Scientist: What is the target?

Colleague: It is a LexA DNA binding domain-containing protein from Natronincola, possibly just one domain of it.

Scientist: The target sequence is: MGNGKLSILRAIEKYIRENGFNPTVGEVCRSLSIYSPNKVHSYLNQLEVLGIIEKQEIFQRGAMKITDKGREVIRAYEIIG

The starting antibody Fv is: VH: QVQLQQSGADLVRPGASVKLSCTASGFDITDDSIHWVKQRPEQGLEWIGRIDPDNGDTKYAPKFQDKATLTADTSSNTAYLQLSSLTSEDTAVYYCGRDGDEASWGQGTTLTVSS VL: DIVMTQSQKLMSTSVGDRVSITCKASQIVENFLAWYQQKPGQSPKPLIYLASRRQTGVPDRFTGSGSGTDFTLTINNVQSDDLADYFCLQDYSSTSTFGAGTKLELK

Where does it sit?

Colleague: On helical residues from V25 to R30 and from P37 to Q46, with nearby loop residues including T24, Y35 and S36. Numbering runs sequentially along each chain, without an antibody scheme. All structures and outcomes here are computed, and none is confirmed by experiment.

Scientist: What does heavy-chain N55V do in CDR-H2?

Colleague: The design ranks better and becomes the baseline. The asparagine hydrogen-bonds to target S42 and Q46, whereas valine packs against Y43 and Q46, so a small nonpolar group seems to suit this patch. Heavy-chain D54 also gains a salt bridge to target K39, which may contribute.

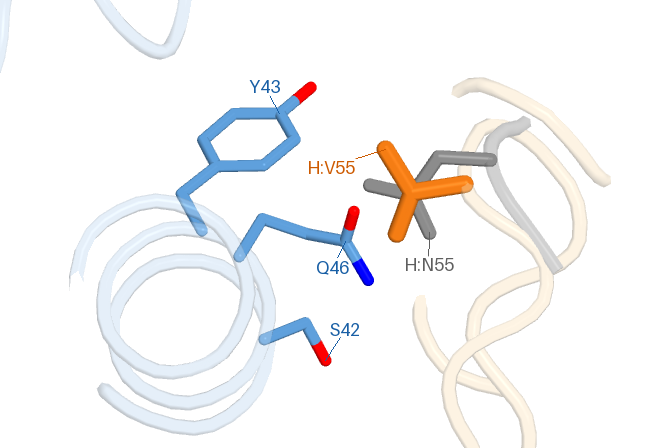
Heavy-chain N55V beside target S42, Y43 and Q46, with the old side chain gray, the new one orange and target residues blue. Each close-up shows one of several predicted models, with close polar atoms joined by dashes; a bond that most other predictions lack is treated as absent in the text.

Scientist: And heavy-chain D101R in CDR-H3, with light-chain S96P in CDR-L3?

Colleague: Together they rank better, and both are carried forward. Arginine rests against target Y35, as aspartate does, and its long, positively charged side chain may suit an aromatic ring better. Light-chain S96 only grazes target N38, and proline makes no steady contact here, though it could stiffen the loop. This comparison cannot divide the credit.

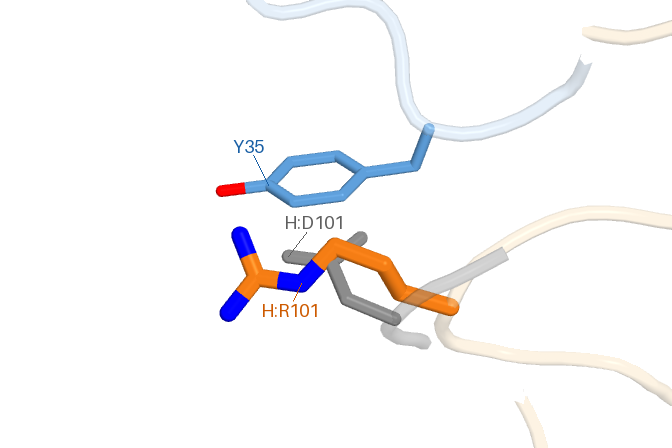
Heavy-chain D101R with target Y35.

Scientist: How about heavy-chain D52V/V55I, both in CDR-H2?

Colleague: That ranks far worse, so the baseline stands. No reliable pose emerges. In the baseline, heavy-chain D52 forms a salt bridge with target K39, and heavy-chain V55 lies against target S42, Y43 and Q46. Valine at 52 removes the charge pairing, and isoleucine at 55 may crowd its neighbors, so either could be responsible.

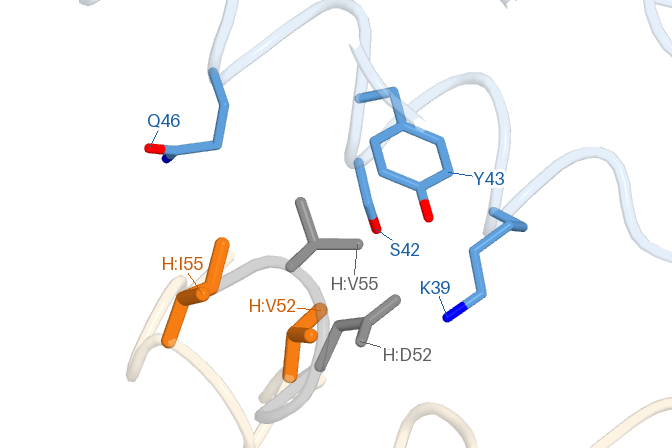
Heavy-chain D52V/V55I laid onto the earlier pose, with target K39, S42, Y43 and Q46.

Scientist: What happens with light-chain D91E in CDR-L3?

Colleague: The ranking is about the same, and the edit is left out. Aspartate brushes target S36, P37 and N38, and glutamate brushes only P37 and N38. The extra length finds no firm partner.

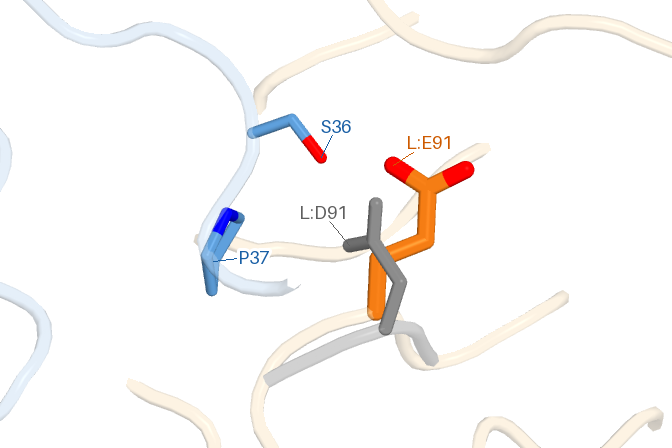
Light-chain D91E near target S36 and P37.

Scientist: And heavy-chain D57N, back in CDR-H2?

Colleague: It ranks far worse, and aspartate stays. Heavy-chain D57 hydrogen-bonds to target N45 and Q46 and also packs against S42, while asparagine retains only packing against Q46. The hydrogen bond from heavy-chain R50 to target S42 goes too. The two side chains have nearly the same shape, so the carboxylate, a stronger hydrogen-bond acceptor, probably matters even against these uncharged partners.

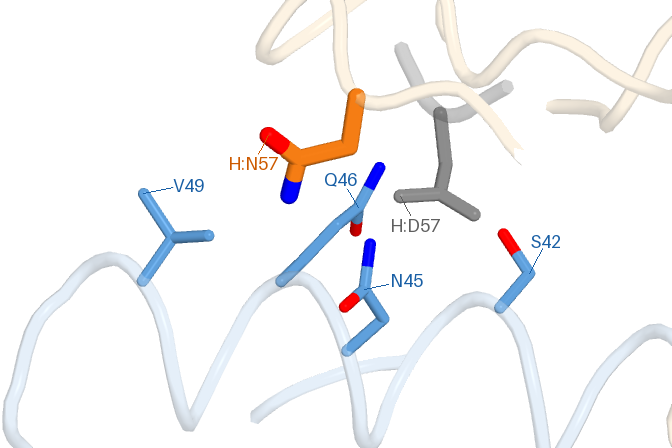
Heavy-chain D57N with target S42, N45, Q46 and V49.

Scientist: What about heavy-chain R101D, restoring the starting residue?

Colleague: The design ranks far worse, so the baseline keeps arginine. The antibody takes a different pose, in which aspartate has no steady contact to replace arginine's packing on target Y35. Arginine therefore matters when light-chain P96 is present. Aspartate does reach Y35 in the starting design, which has light-chain S96, so the effect may depend on that context.

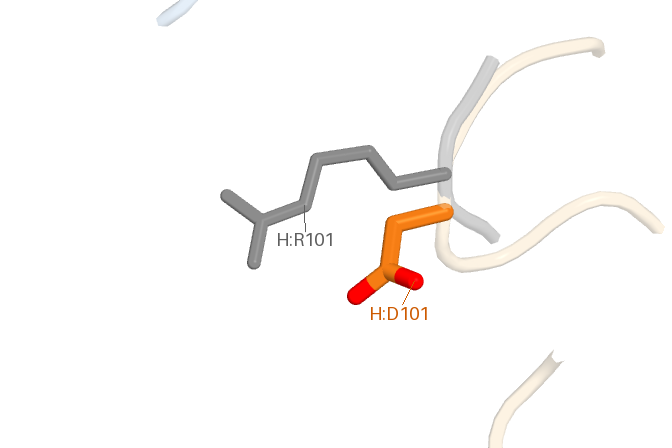
Heavy-chain R101D with the old binder laid onto the new pose, and no target residue close enough to draw.

Scientist: Suppose heavy-chain S33T in CDR-H1 comes with light-chain D91E?

Colleague: This pair ranks better and gives the new baseline. Serine's hydrogen bond to target N38 gives way to threonine packing against N38 and K39. The backbones of heavy-chain T30 and D32 gain hydrogen bonds to K39, although heavy-chain D54 loses its salt bridge there. Light-chain E91 still only skims the target. Since D91E alone makes little difference, threonine is the likelier cause, perhaps because its added methyl improves the fit.

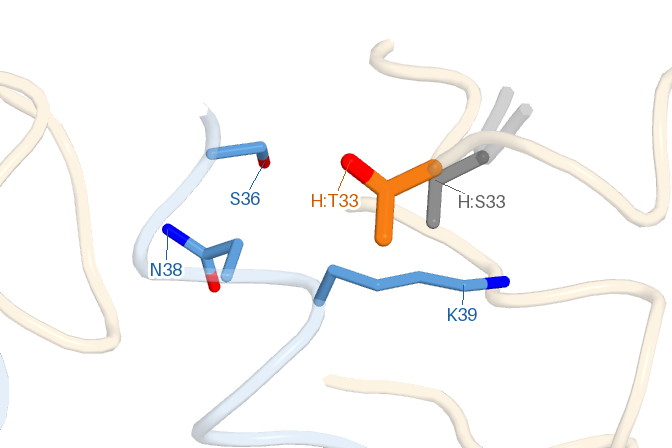
Heavy-chain S33T with target S36, N38 and K39.

Scientist: How does light-chain Y92K/S93R fare in CDR-L3?

Colleague: It ranks far worse and is dropped, with no dependable pose to inspect. In the baseline, the backbones of light-chain Y92 and S93 hydrogen-bond to target H41 and N38, respectively. Both residues pack against target F59, and the tyrosine also hydrogen-bonds to its backbone. Long, positively charged side chains may disrupt this close fit, but neither edit can be blamed individually.

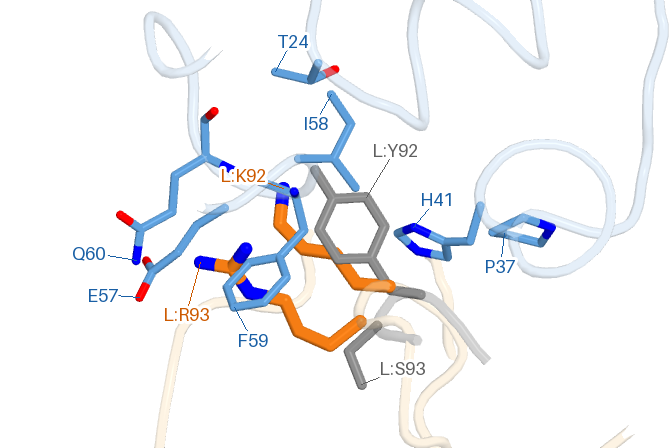
Light-chain Y92K/S93R laid onto the earlier pose, with nearby target residues including H41 and F59.

Scientist: And light-chain E30D in CDR-L1?

Colleague: The design ranks level with the baseline, which keeps glutamate. The shorter aspartate preserves the salt bridge to target R30 and loses the hydrogen bond to T24. That bond appears dispensable while the charge pairing remains.

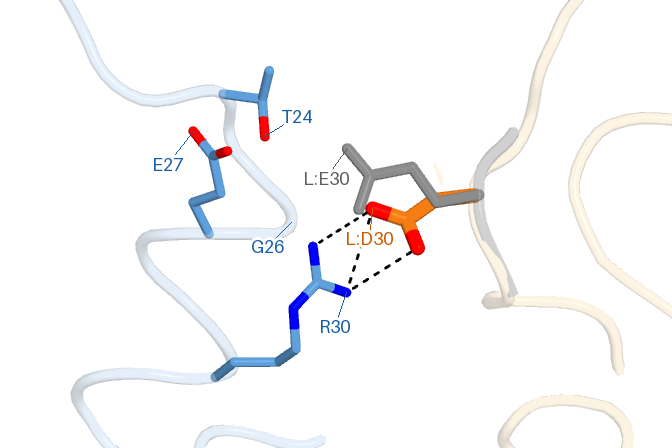
Light-chain E30D with target T24, G26, E27 and R30.

Scientist: What about heavy-chain D57L together with light-chain E30A?

Colleague: They rank far worse, and neither is kept. The prediction settles on no trustworthy pose. Leucine cannot make heavy-chain D57's hydrogen bond to target N45, and alanine cannot make light-chain E30's salt bridge to target R30. The result with D57N suggests the heavy-chain edit could be enough, so the cost of E30A remains unknown.

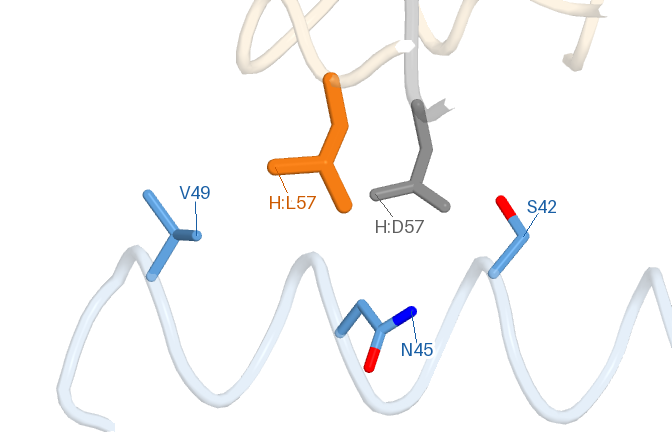
Heavy-chain D57L with target S42, N45 and V49.

Scientist: And heavy-chain D52R by itself?

Colleague: This design ranks far worse, so aspartate remains. There is no convincing pose. Heavy-chain D52 pairs with target K39, hydrogen-bonds to S42 and packs against both. Arginine would put bulk and positive charge beside that lysine. Valine and arginine at 52 both remove the carboxylate, which suggests a shared cause for those two poor results.

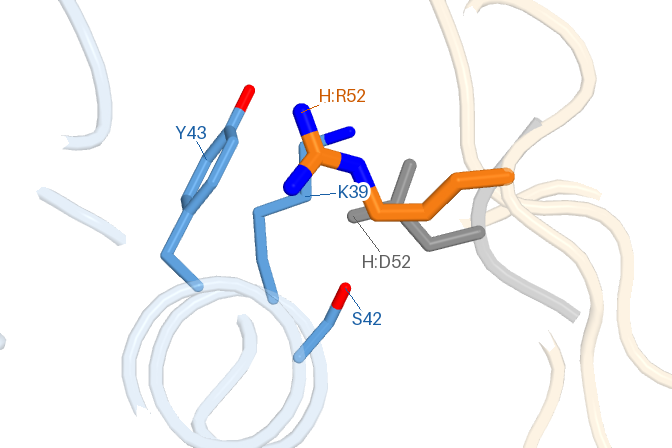
Heavy-chain D52R laid onto the earlier pose, with target K39, S42 and Y43.

Scientist: What does light-chain S94N do in CDR-L3?

Colleague: It ranks worse and is set aside. Like serine, asparagine packs against target H41 and hydrogen-bonds to it through the backbone. The differences lie around target N38, which loses hydrogen bonds to heavy-chain R50 and the light-chain S93 backbone, along with packing from light-chain P96. It gains a hydrogen bond to heavy-chain D99. The larger side chain may unsettle this cluster.

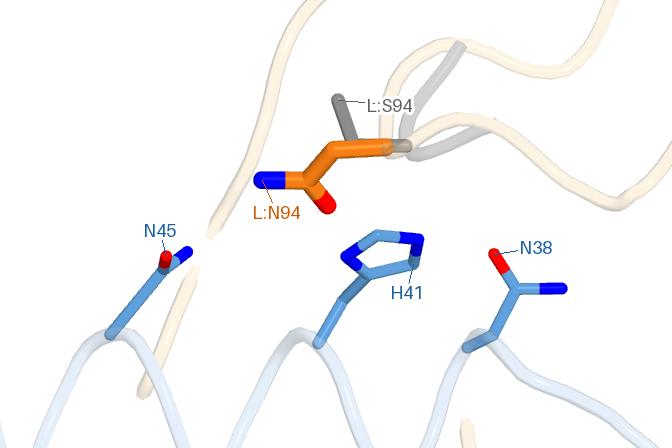
Light-chain S94N with target N38, H41 and N45.

Scientist: How about light-chain L50I in CDR-L2?

Colleague: The ranking hardly moves, and leucine stays. Both isomers lie against target Y35, which seems to accept either nonpolar shape. Heavy-chain D54 picks up packing on target Y43, while light-chain Y92 and S93 lose theirs on target F59.

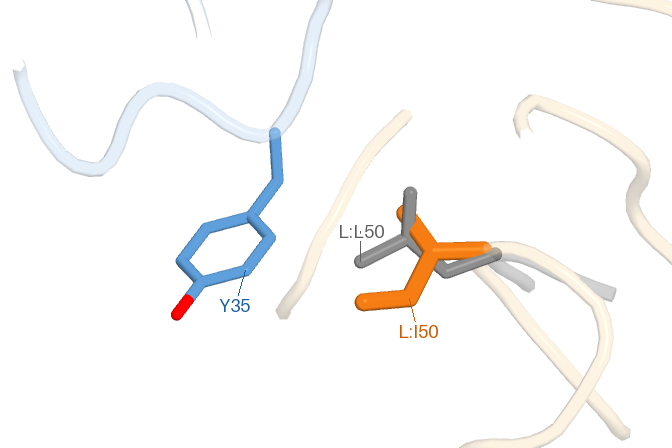
Light-chain L50I against target Y35.

Scientist: And light-chain R53Q in the same loop?

Colleague: It ranks about even, leaving the baseline as it is. Arginine only just reaches target Y35, and glutamine has no steady contact, so there is probably little to lose. The packing on target F59 disappears again, without an evident cost.

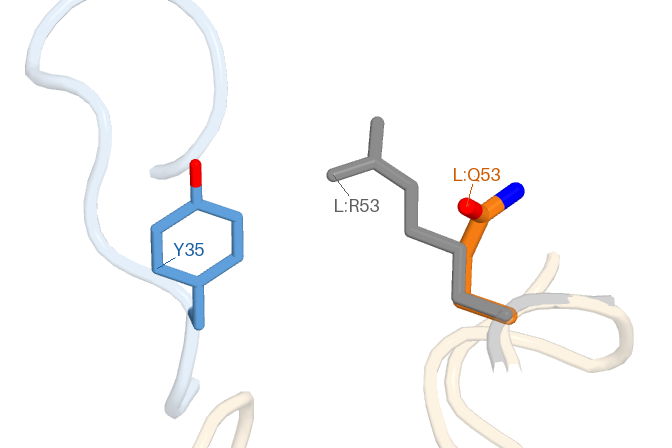
Light-chain R53Q near target Y35.

Scientist: What about heavy-chain D32Y in CDR-H1?

Colleague: The ranking is essentially unchanged, and the edit is not adopted. Heavy-chain D32 hydrogen-bonds to target K39 through its backbone, whereas tyrosine makes only glancing contact. Unlike heavy-chain D52, this aspartate forms no salt bridge with the lysine, which may explain why its charge can go.

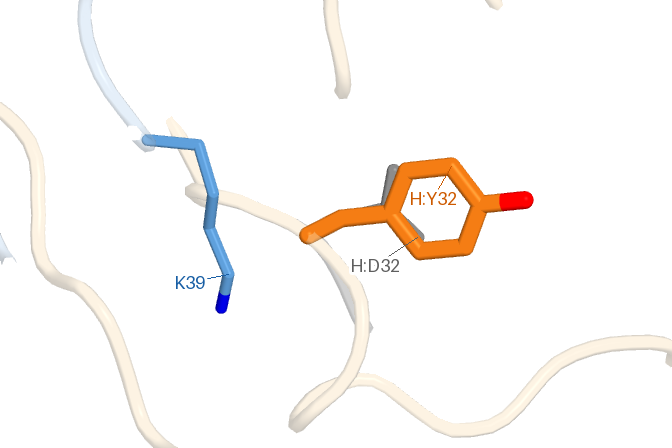
Heavy-chain D32Y beside target K39.

Scientist: And light-chain F32Y in CDR-L1?

Colleague: It ranks much the same, so phenylalanine is retained. That ring packs against target G26, C29 and P37. Tyrosine keeps G26 and P37 and adds a hydrogen bond to the G26 backbone, but loses C29, and light-chain Y92 and S93 no longer pack on target F59. The gains and losses may cancel.

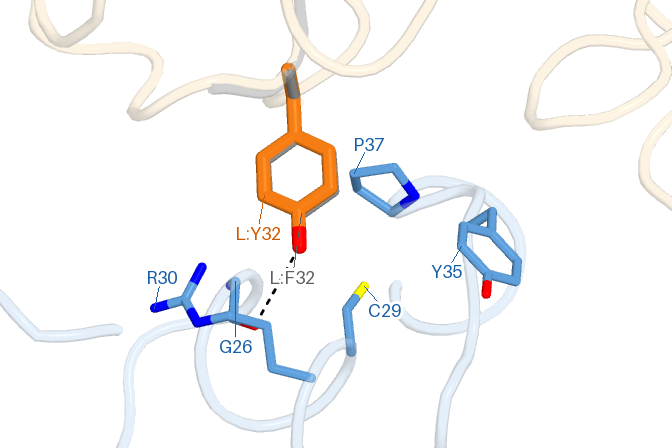
Light-chain F32Y with target G26, C29, R30, Y35 and P37.

Scientist: Which design is best overall?

Colleague: The one carrying heavy-chain S33T/N55V/D101R and light-chain D91E/S96P. It ranks far better than the start, and confidence in its predicted interface is moderate.

Its sequence is: VH: QVQLQQSGADLVRPGASVKLSCTASGFDITDDTIHWVKQRPEQGLEWIGRIDPDVGDTKYAPKFQDKATLTADTSSNTAYLQLSSLTSEDTAVYYCGRDGREASWGQGTTLTVSS VL: DIVMTQSQKLMSTSVGDRVSITCKASQIVENFLAWYQQKPGQSPKPLIYLASRRQTGVPDRFTGSGSGTDFTLTINNVQSDDLADYFCLQEYSSTPTFGAGTKLELK

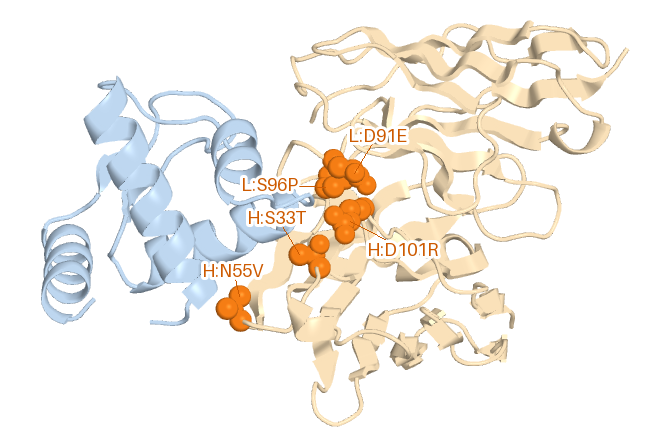
The whole final complex, with the target pale blue, the binder pale orange and side chains that differ from the start as orange spheres.

Scientist: So what does this target want from a binder?

Colleague: The predictions favor aspartate at heavy-chain 52, facing target K39 and S42, and at heavy-chain 57, facing N45. They favor valine at heavy-chain 55 against target Y43, and probably threonine at heavy-chain 33 against N38 and K39. Arginine at heavy-chain 101 suits target Y35, at least alongside light-chain P96.

In the light chain, they support keeping Y92, S93 and the small S94 around target N38 and H41. Either acid works at light-chain 30 opposite target R30, either phenylalanine or tyrosine at 32 over P37, and either leucine or isoleucine at 50 against Y35. Heavy-chain 32 and light-chain 53 and 91 tolerate the changes tried.

The predictions argue against removing the carboxylate at heavy-chain 52 or 57, returning heavy-chain 101 to aspartate, enlarging light-chain 94 to asparagine, or placing long positive side chains at light-chain 92 and 93 together.